# Design review: a minibinder against a YggU-like protein

The target was a YggU-like protein from leotiomyceta.

Target sequence: MSAKSAIRFLAGTKKNPVGSLQLNCHVKPGASRVREGILSVSDEVIELCVSAQAREGEANKAVVKLFSEVLKKPKSEIQISHGMKSRDKTVVVSGVKEAEADAVRNVKEMLNKAVEEGT

Starting binder: DEEREEEQKEIYEELIQETQQYELEIEEEMARNGGKYKPEYEEELKQTKKFLKKLEKMYDEKFN

All structures and binding effects described here were computed, and none was measured.

## The first helix along the target's strands

Trial 1 combined E14M, L15V and K62T. Binder Glu14 had formed salt bridges with target Lys4 and Arg8, Leu15 had rested against target Val92, and Lys62 had hydrogen-bonded to the target's Gly12 backbone. Computed binding went down. All three replacements only grazed the target, suggesting a cost from lost charge pairing or shorter reach.

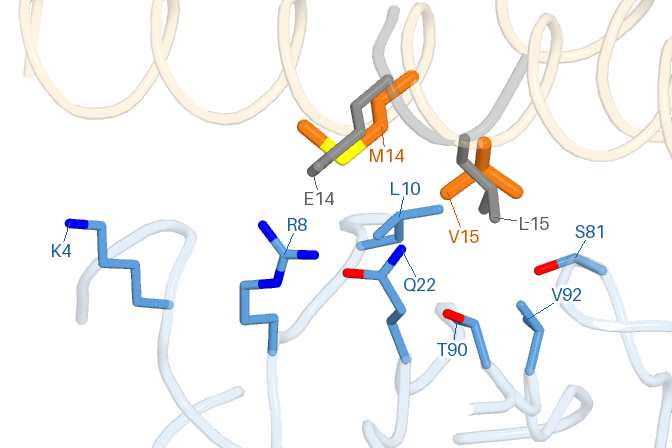
L15V and E14M near target Lys4, Arg8 and Val92, with old side chains gray, new ones orange and target residues blue. In every panel, a dashed line is a polar contact in that particular model; a bond that most other predictions lack is treated as absent in the text.

Trial 2 made I11T, E14Q and I26Q. Besides Glu14's salt bridges, this involved Ile11, against target Arg8 and Leu10, and Ile26, against target Met84. The mutations were predicted to impair binding severely. The binder shifted: Thr11 made little contact, Gln26 had no stable partner, and Gln14 only hydrogen-bonded to target Arg8. Losing two hydrophobic contacts may have loosened the helix.

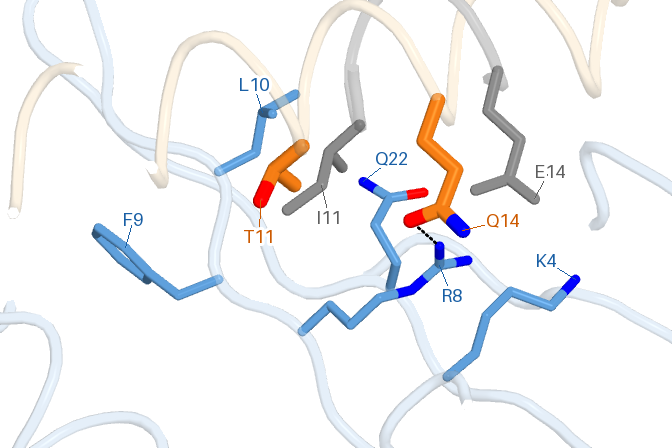
I11T and E14Q beside target Lys4, Arg8 and Leu10.

Trial 3 introduced I11L, P39D and M58K. Ile11 had touched target Arg8 and Leu10, Met58 had met target Thr13, and Pro39 had no regular partner. Computed binding went up, and this variant became the parent. Leu11 and Lys58 kept those contacts, while Asp39 stayed free. Elsewhere, two like-charge approaches to target Arg55 and Glu56 disappeared, which may have helped, though no single mutation could be credited.

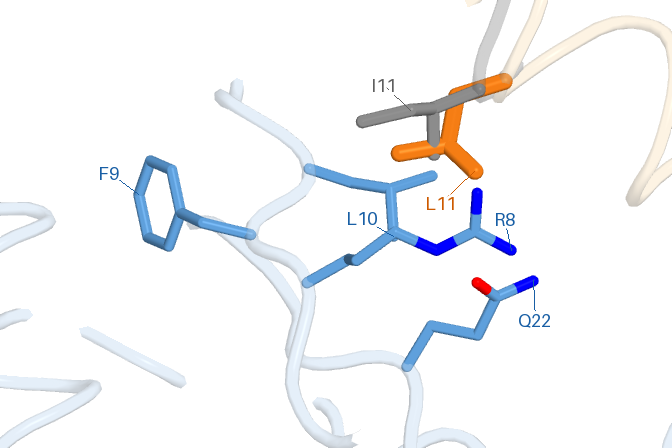
I11L beside target Arg8 and Leu10.

Trial 4 brought D1S, E10Q and E25D. Of the old residues, only Glu25 had consistently touched the target, at Met84. The set was predicted to be advantageous and was carried forward as the new parent. Asp25 still met target Met84, and the other two remained unengaged, so these contacts did not explain the gain.

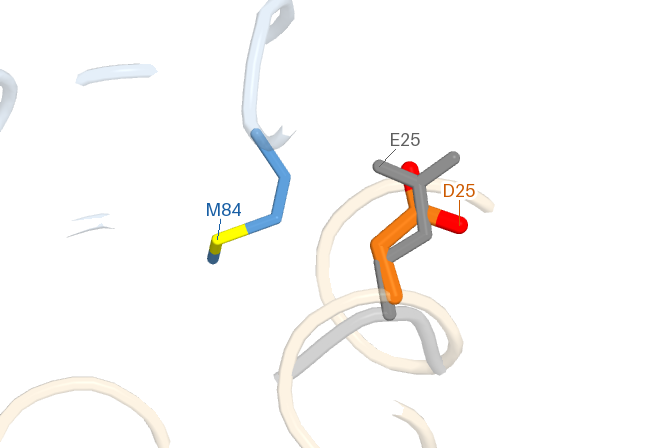
E25D next to target Met84.

## Around target Leu10, His82 and Val92

Trial 5 tested Y12A, E18K and N33E. Tyr12 had covered target Leu10 and hydrogen-bonded to the target's Ala11 backbone, Glu18 had leaned on target His82, and Asn33 had been free. Computed binding fell sharply. Ala12 scarcely reached the target, and Lys18, although bonded to target Thr90, sat near the positive target Arg8. The missing ring and charge repulsion were both plausible causes.

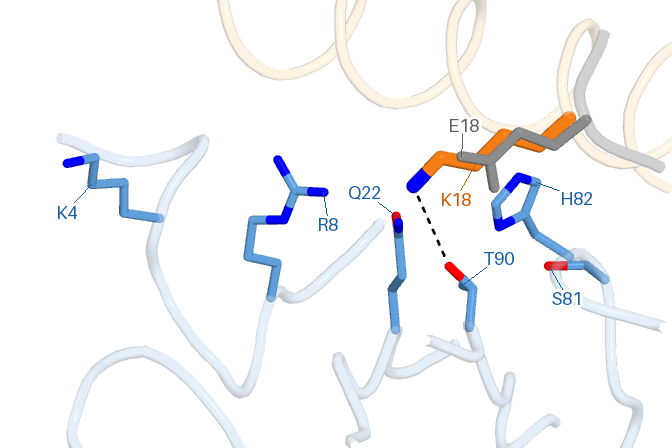
E18K among target Arg8, His82 and Thr90.

Trial 6 made E18R, I26E and E28Y. Glu18 and Ile26 had contacted target His82 and Met84 respectively, and Glu28 had paired with target Lys85. The variant was far inferior by the score. Arg18 touched target Met1 and His82, Glu26 stayed on target Met84, and Tyr28 found no partner. A charge against methionine and a lost salt bridge may both have contributed.

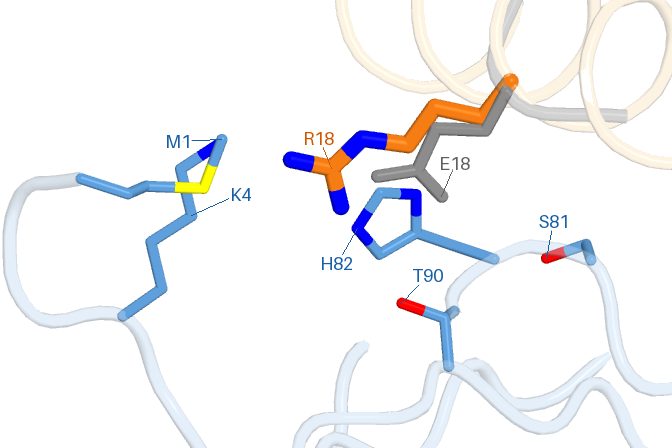
E18R near target Met1 and His82.

Trial 7 combined Y12W, F51L and K58S. Tyr12 had engaged target Leu10 and Ala11, while on the second helix Phe51 had lain against target Gln79 and Val92, and Lys58 against target Thr13. The set was predicted to be highly damaging. Trp12 and Leu51 kept their packing partners, but Ser58 hardly reached its own. The likely costs included lost hydrogen bonds from binder Tyr12 and Thr48 to target Ala11 and Gln79.

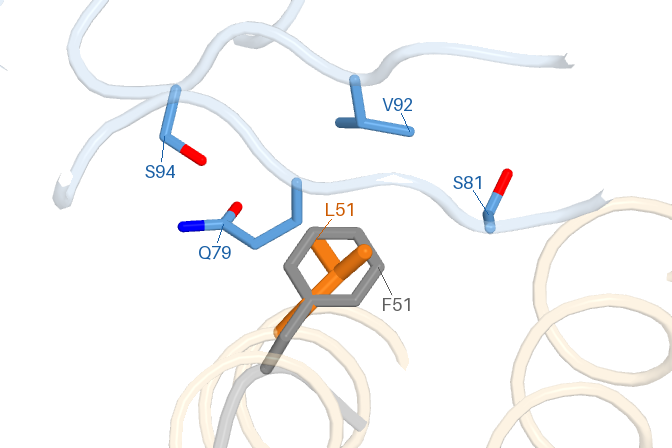
F51L facing target Gln79 and Val92.

Trial 8 introduced L15F, E28Q and K62M, whose predecessors had contacted target Val92, Lys85, and Gly12 with Thr13, respectively. Computed binding dropped steeply. Phe15 reached more widely, including target Leu10, His82 and Thr90, but the binder moved and its Tyr22 lost target Asn60 and Ile80. The salt bridge to target Lys85 also vanished. The larger ring may have displaced the helix despite adding contacts.

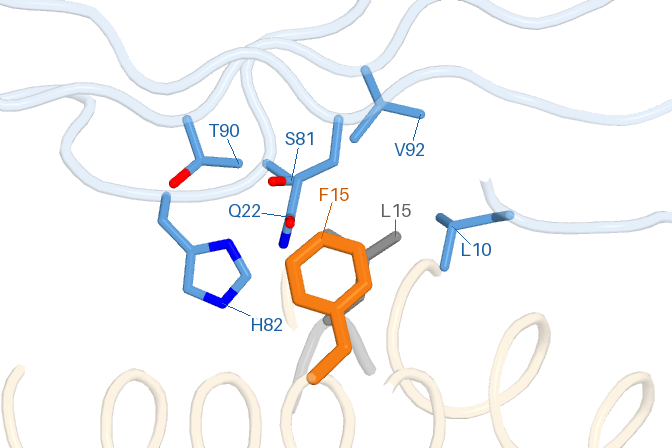
L15F among target Leu10, Gln22, His82, Thr90 and Val92.

Trial 9 tested R4Y, Y22F and E28K. Arg4 and Glu28 had paired with target Glu100 and Lys85. Binder Tyr22 had hydrogen-bonded to target Asn60 and nestled against target Ile80, Ser81, His82 and Met84. The mutations were predicted to be tolerated, with binding about level, and the parent was retained. Phe22 kept the packing, Tyr4 hydrogen-bonded to target Glu100, and Lys28 disengaged. The hydroxyl at position 22 and both salt bridges thus seemed dispensable, unless opposing effects cancelled.

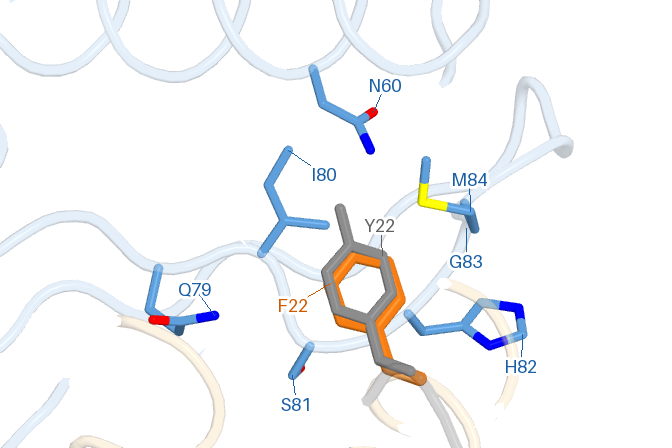
Y22F beside target Asn60, Ile80, His82 and Met84.

## The target's Phe9 to Ala11 backbone and Arg55 loop

Trial 10 made Q8L, Y22R and F51L. Gln8 had hydrogen-bonded to the target backbone at Phe9 and Ala11, while Tyr22 and Phe51 had sat around target His82 and Val92. Binding was predicted to be greatly impaired. No reliable bound arrangement emerged, so the new contacts were unknown. Removing backbone bonds and two rings together may have left too little to position the binder.

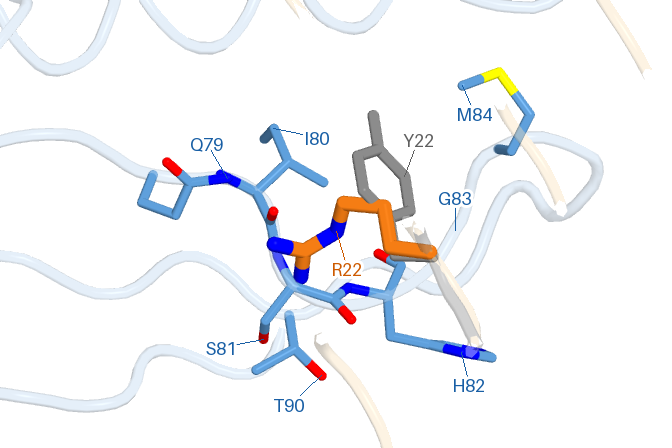
Y22R, laid onto the parent's pose, near target Ile80, His82 and Met84.

Trial 11 combined Y12H, E18Q and Y37I. Tyr12 had met target Leu10 and Ala11, Glu18 target His82, and the binder's loop residue Tyr37 target Arg55. The variant was inferior by the score. Each replacement preserved those contacts, but binder Glu40 and Tyr41 lost their polar bonds to target Arg55, a possible indirect cause.

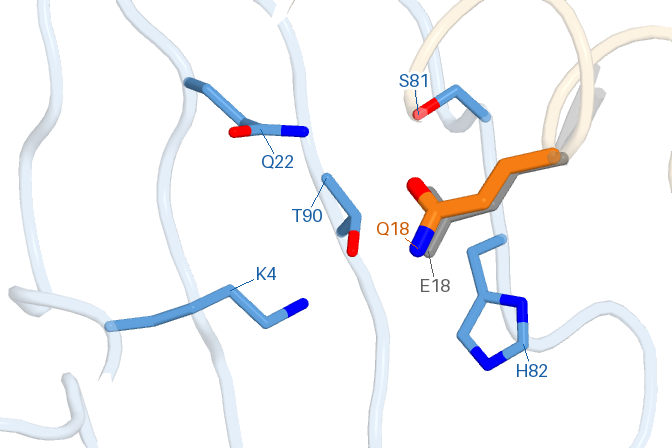
E18Q near target His82 and Thr90.

Trial 12 brought Q8Y, Y37A and Y41N. Gln8 had bonded to target Phe9 and Ala11. Both tyrosines had rested on target Arg55, with Tyr41 also hydrogen-bonding to it and to the target's Glu56 backbone. Computed binding went far down, and the binder could not be placed with confidence. Disturbing both ends of the interface at once was a likely reason.

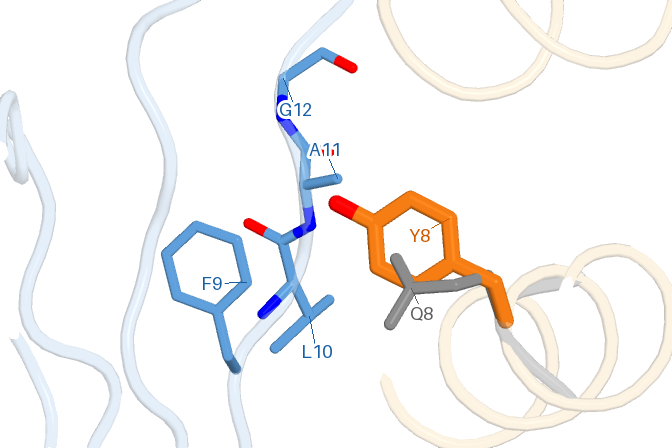
Q8Y, laid onto the parent's pose, beside target Phe9 and Ala11.

Trial 13 tested E18D, E40Q and F51L. Glu18 had touched target His82, Glu40 had paired with target Arg55 and Lys61, and Phe51 had spanned target Gln79 and Val92. The set was predicted to impair binding. Asp18 kept its partner, but Gln40 merely touched target Lys61, and Leu51 reached only target Val92. Lost charge pairing or reduced coverage could account for this.

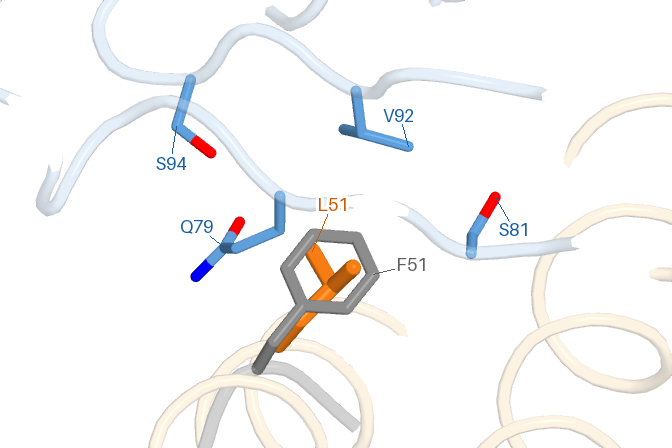
F51L near target Gln79, Ser81 and Val92.

Trial 14 introduced Q8N, E18N and K58S, at positions that had contacted the target's Phe9 and Ala11 backbone, His82 and Thr13, respectively. The result was far inferior by the score. Asn18 held its contact, whereas Asn8 and Ser58 only brushed the surface. Asparagine carries the same amide as glutamine but, one carbon shorter, probably could not reach the backbone from position 8.

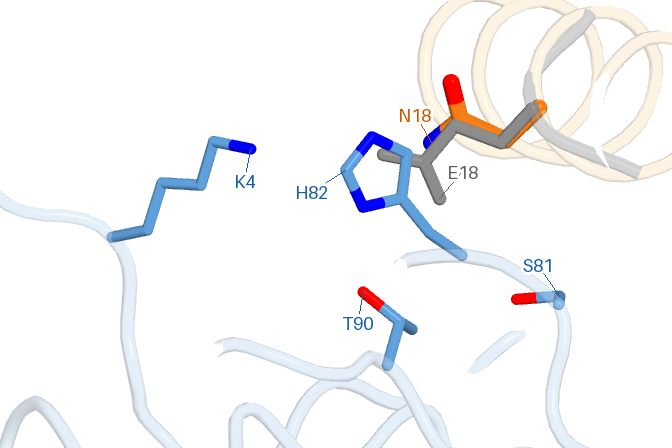
E18N beside target His82 and Thr90.

## The central strands and the target's Met84 loop

Trial 15 made L11Q, L15F and F51M. Leu11 had lain on target Arg8 and Leu10, Leu15 on target Val92, and Phe51 on target Gln79 and Val92. The combination was predicted to be severely damaging. The binder shifted, with Gln11 bonding to target Glu100, Met51 touching target Ser81, and Gln8 losing its backbone bonds. Phe15 again spread across the strands, adding to the suspicion that it was too bulky.

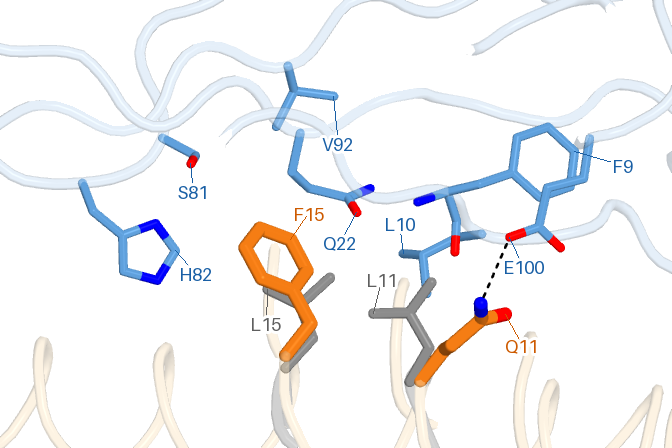
L15F and L11Q near target Leu10, His82 and Glu100, with the parent laid onto the new pose.

Trial 16 combined Q8M, Y22S and E29R. Gln8 had bonded to the target backbone, Tyr22 had filled the site between target Asn60 and His82, and Glu29 had touched target Glu56 and Met84. Computed binding went down heavily. Met8 lay on target Leu10 and Ala11, Ser22 bonded to the target's Ser81 backbone, and Arg29 paired with target Glu56. These contacts apparently could not replace the lost ring and glutamine bonds.

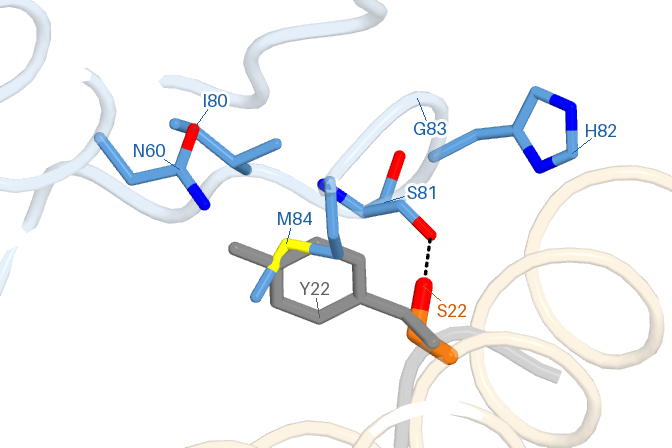
Y22S near target Asn60, Ser81 and Met84.

Trial 17 tested Y22W, E29K and F51Y. Tyr22 had contacted target Asn60, Ile80 through His82, and Met84; Glu29 had met target Glu56 and Met84; and Phe51 target Gln79 and Val92. The set was predicted to impair binding greatly. In a shifted pose, Trp22 touched only target His82 and Gly83, Lys29 disengaged, and Tyr51 hydrogen-bonded to target Gln22. The enlarged aromatics may not have fitted the original arrangement.

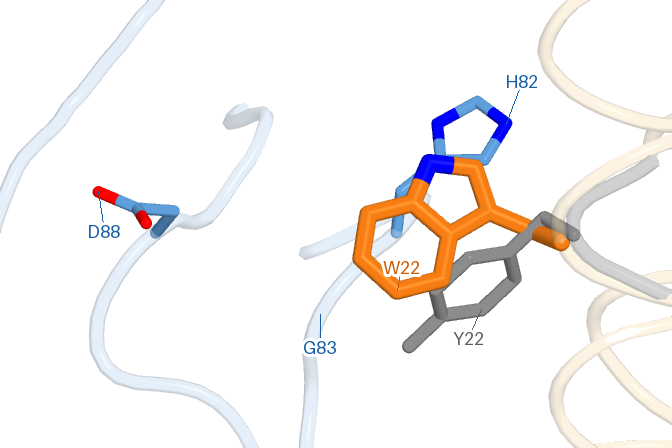
Y22W beside target His82 and Gly83, with the parent laid onto the new pose.

## The interface as a whole

The best design came from trial 4 and carried D1S, E10Q, I11L, E25D, P39D and M58K. Its predicted binding was far better than that of the starting binder.

Final binder: SEEREEEQKQLYEELIQETQQYELDIEEEMARNGGKYKDEYEEELKQTKKFLKKLEKKYDEKFN

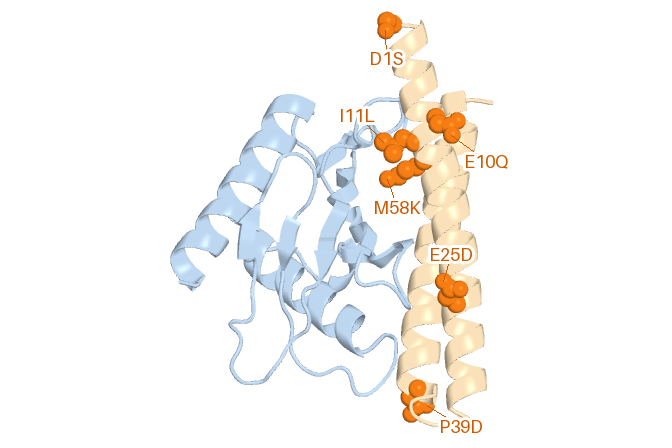
The final complex, with the target pale blue, the binder pale orange and side chains that differ from the start as orange spheres.

Because mutations always came in threes, the preferences at single positions remained inferences. The predictions favored a binder that hydrogen-bonded to the target's Phe9 and Ala11 backbone through Gln8 and Tyr12, with medium-sized aliphatic residues at positions 11 and 15 over target Leu10 and Val92. They also favored tyrosine or phenylalanine at binder position 22, against target Ile80, His82 and Met84, and phenylalanine at 51. Around target Arg55 and Lys61, the preferred designs kept an acid at binder position 40 and tyrosines at 37 and 41. The salt bridges from binder positions 4 and 28 appeared less important.

The predictions disfavored sets that replaced binder Gln8, Tyr12 or Glu18, put polar residues at 11 or 26, shrank or enlarged Leu15 or Phe51, or placed serine, arginine or tryptophan at 22. Every variant that shifted the binder was predicted to bind far worse, whatever new contacts it gained.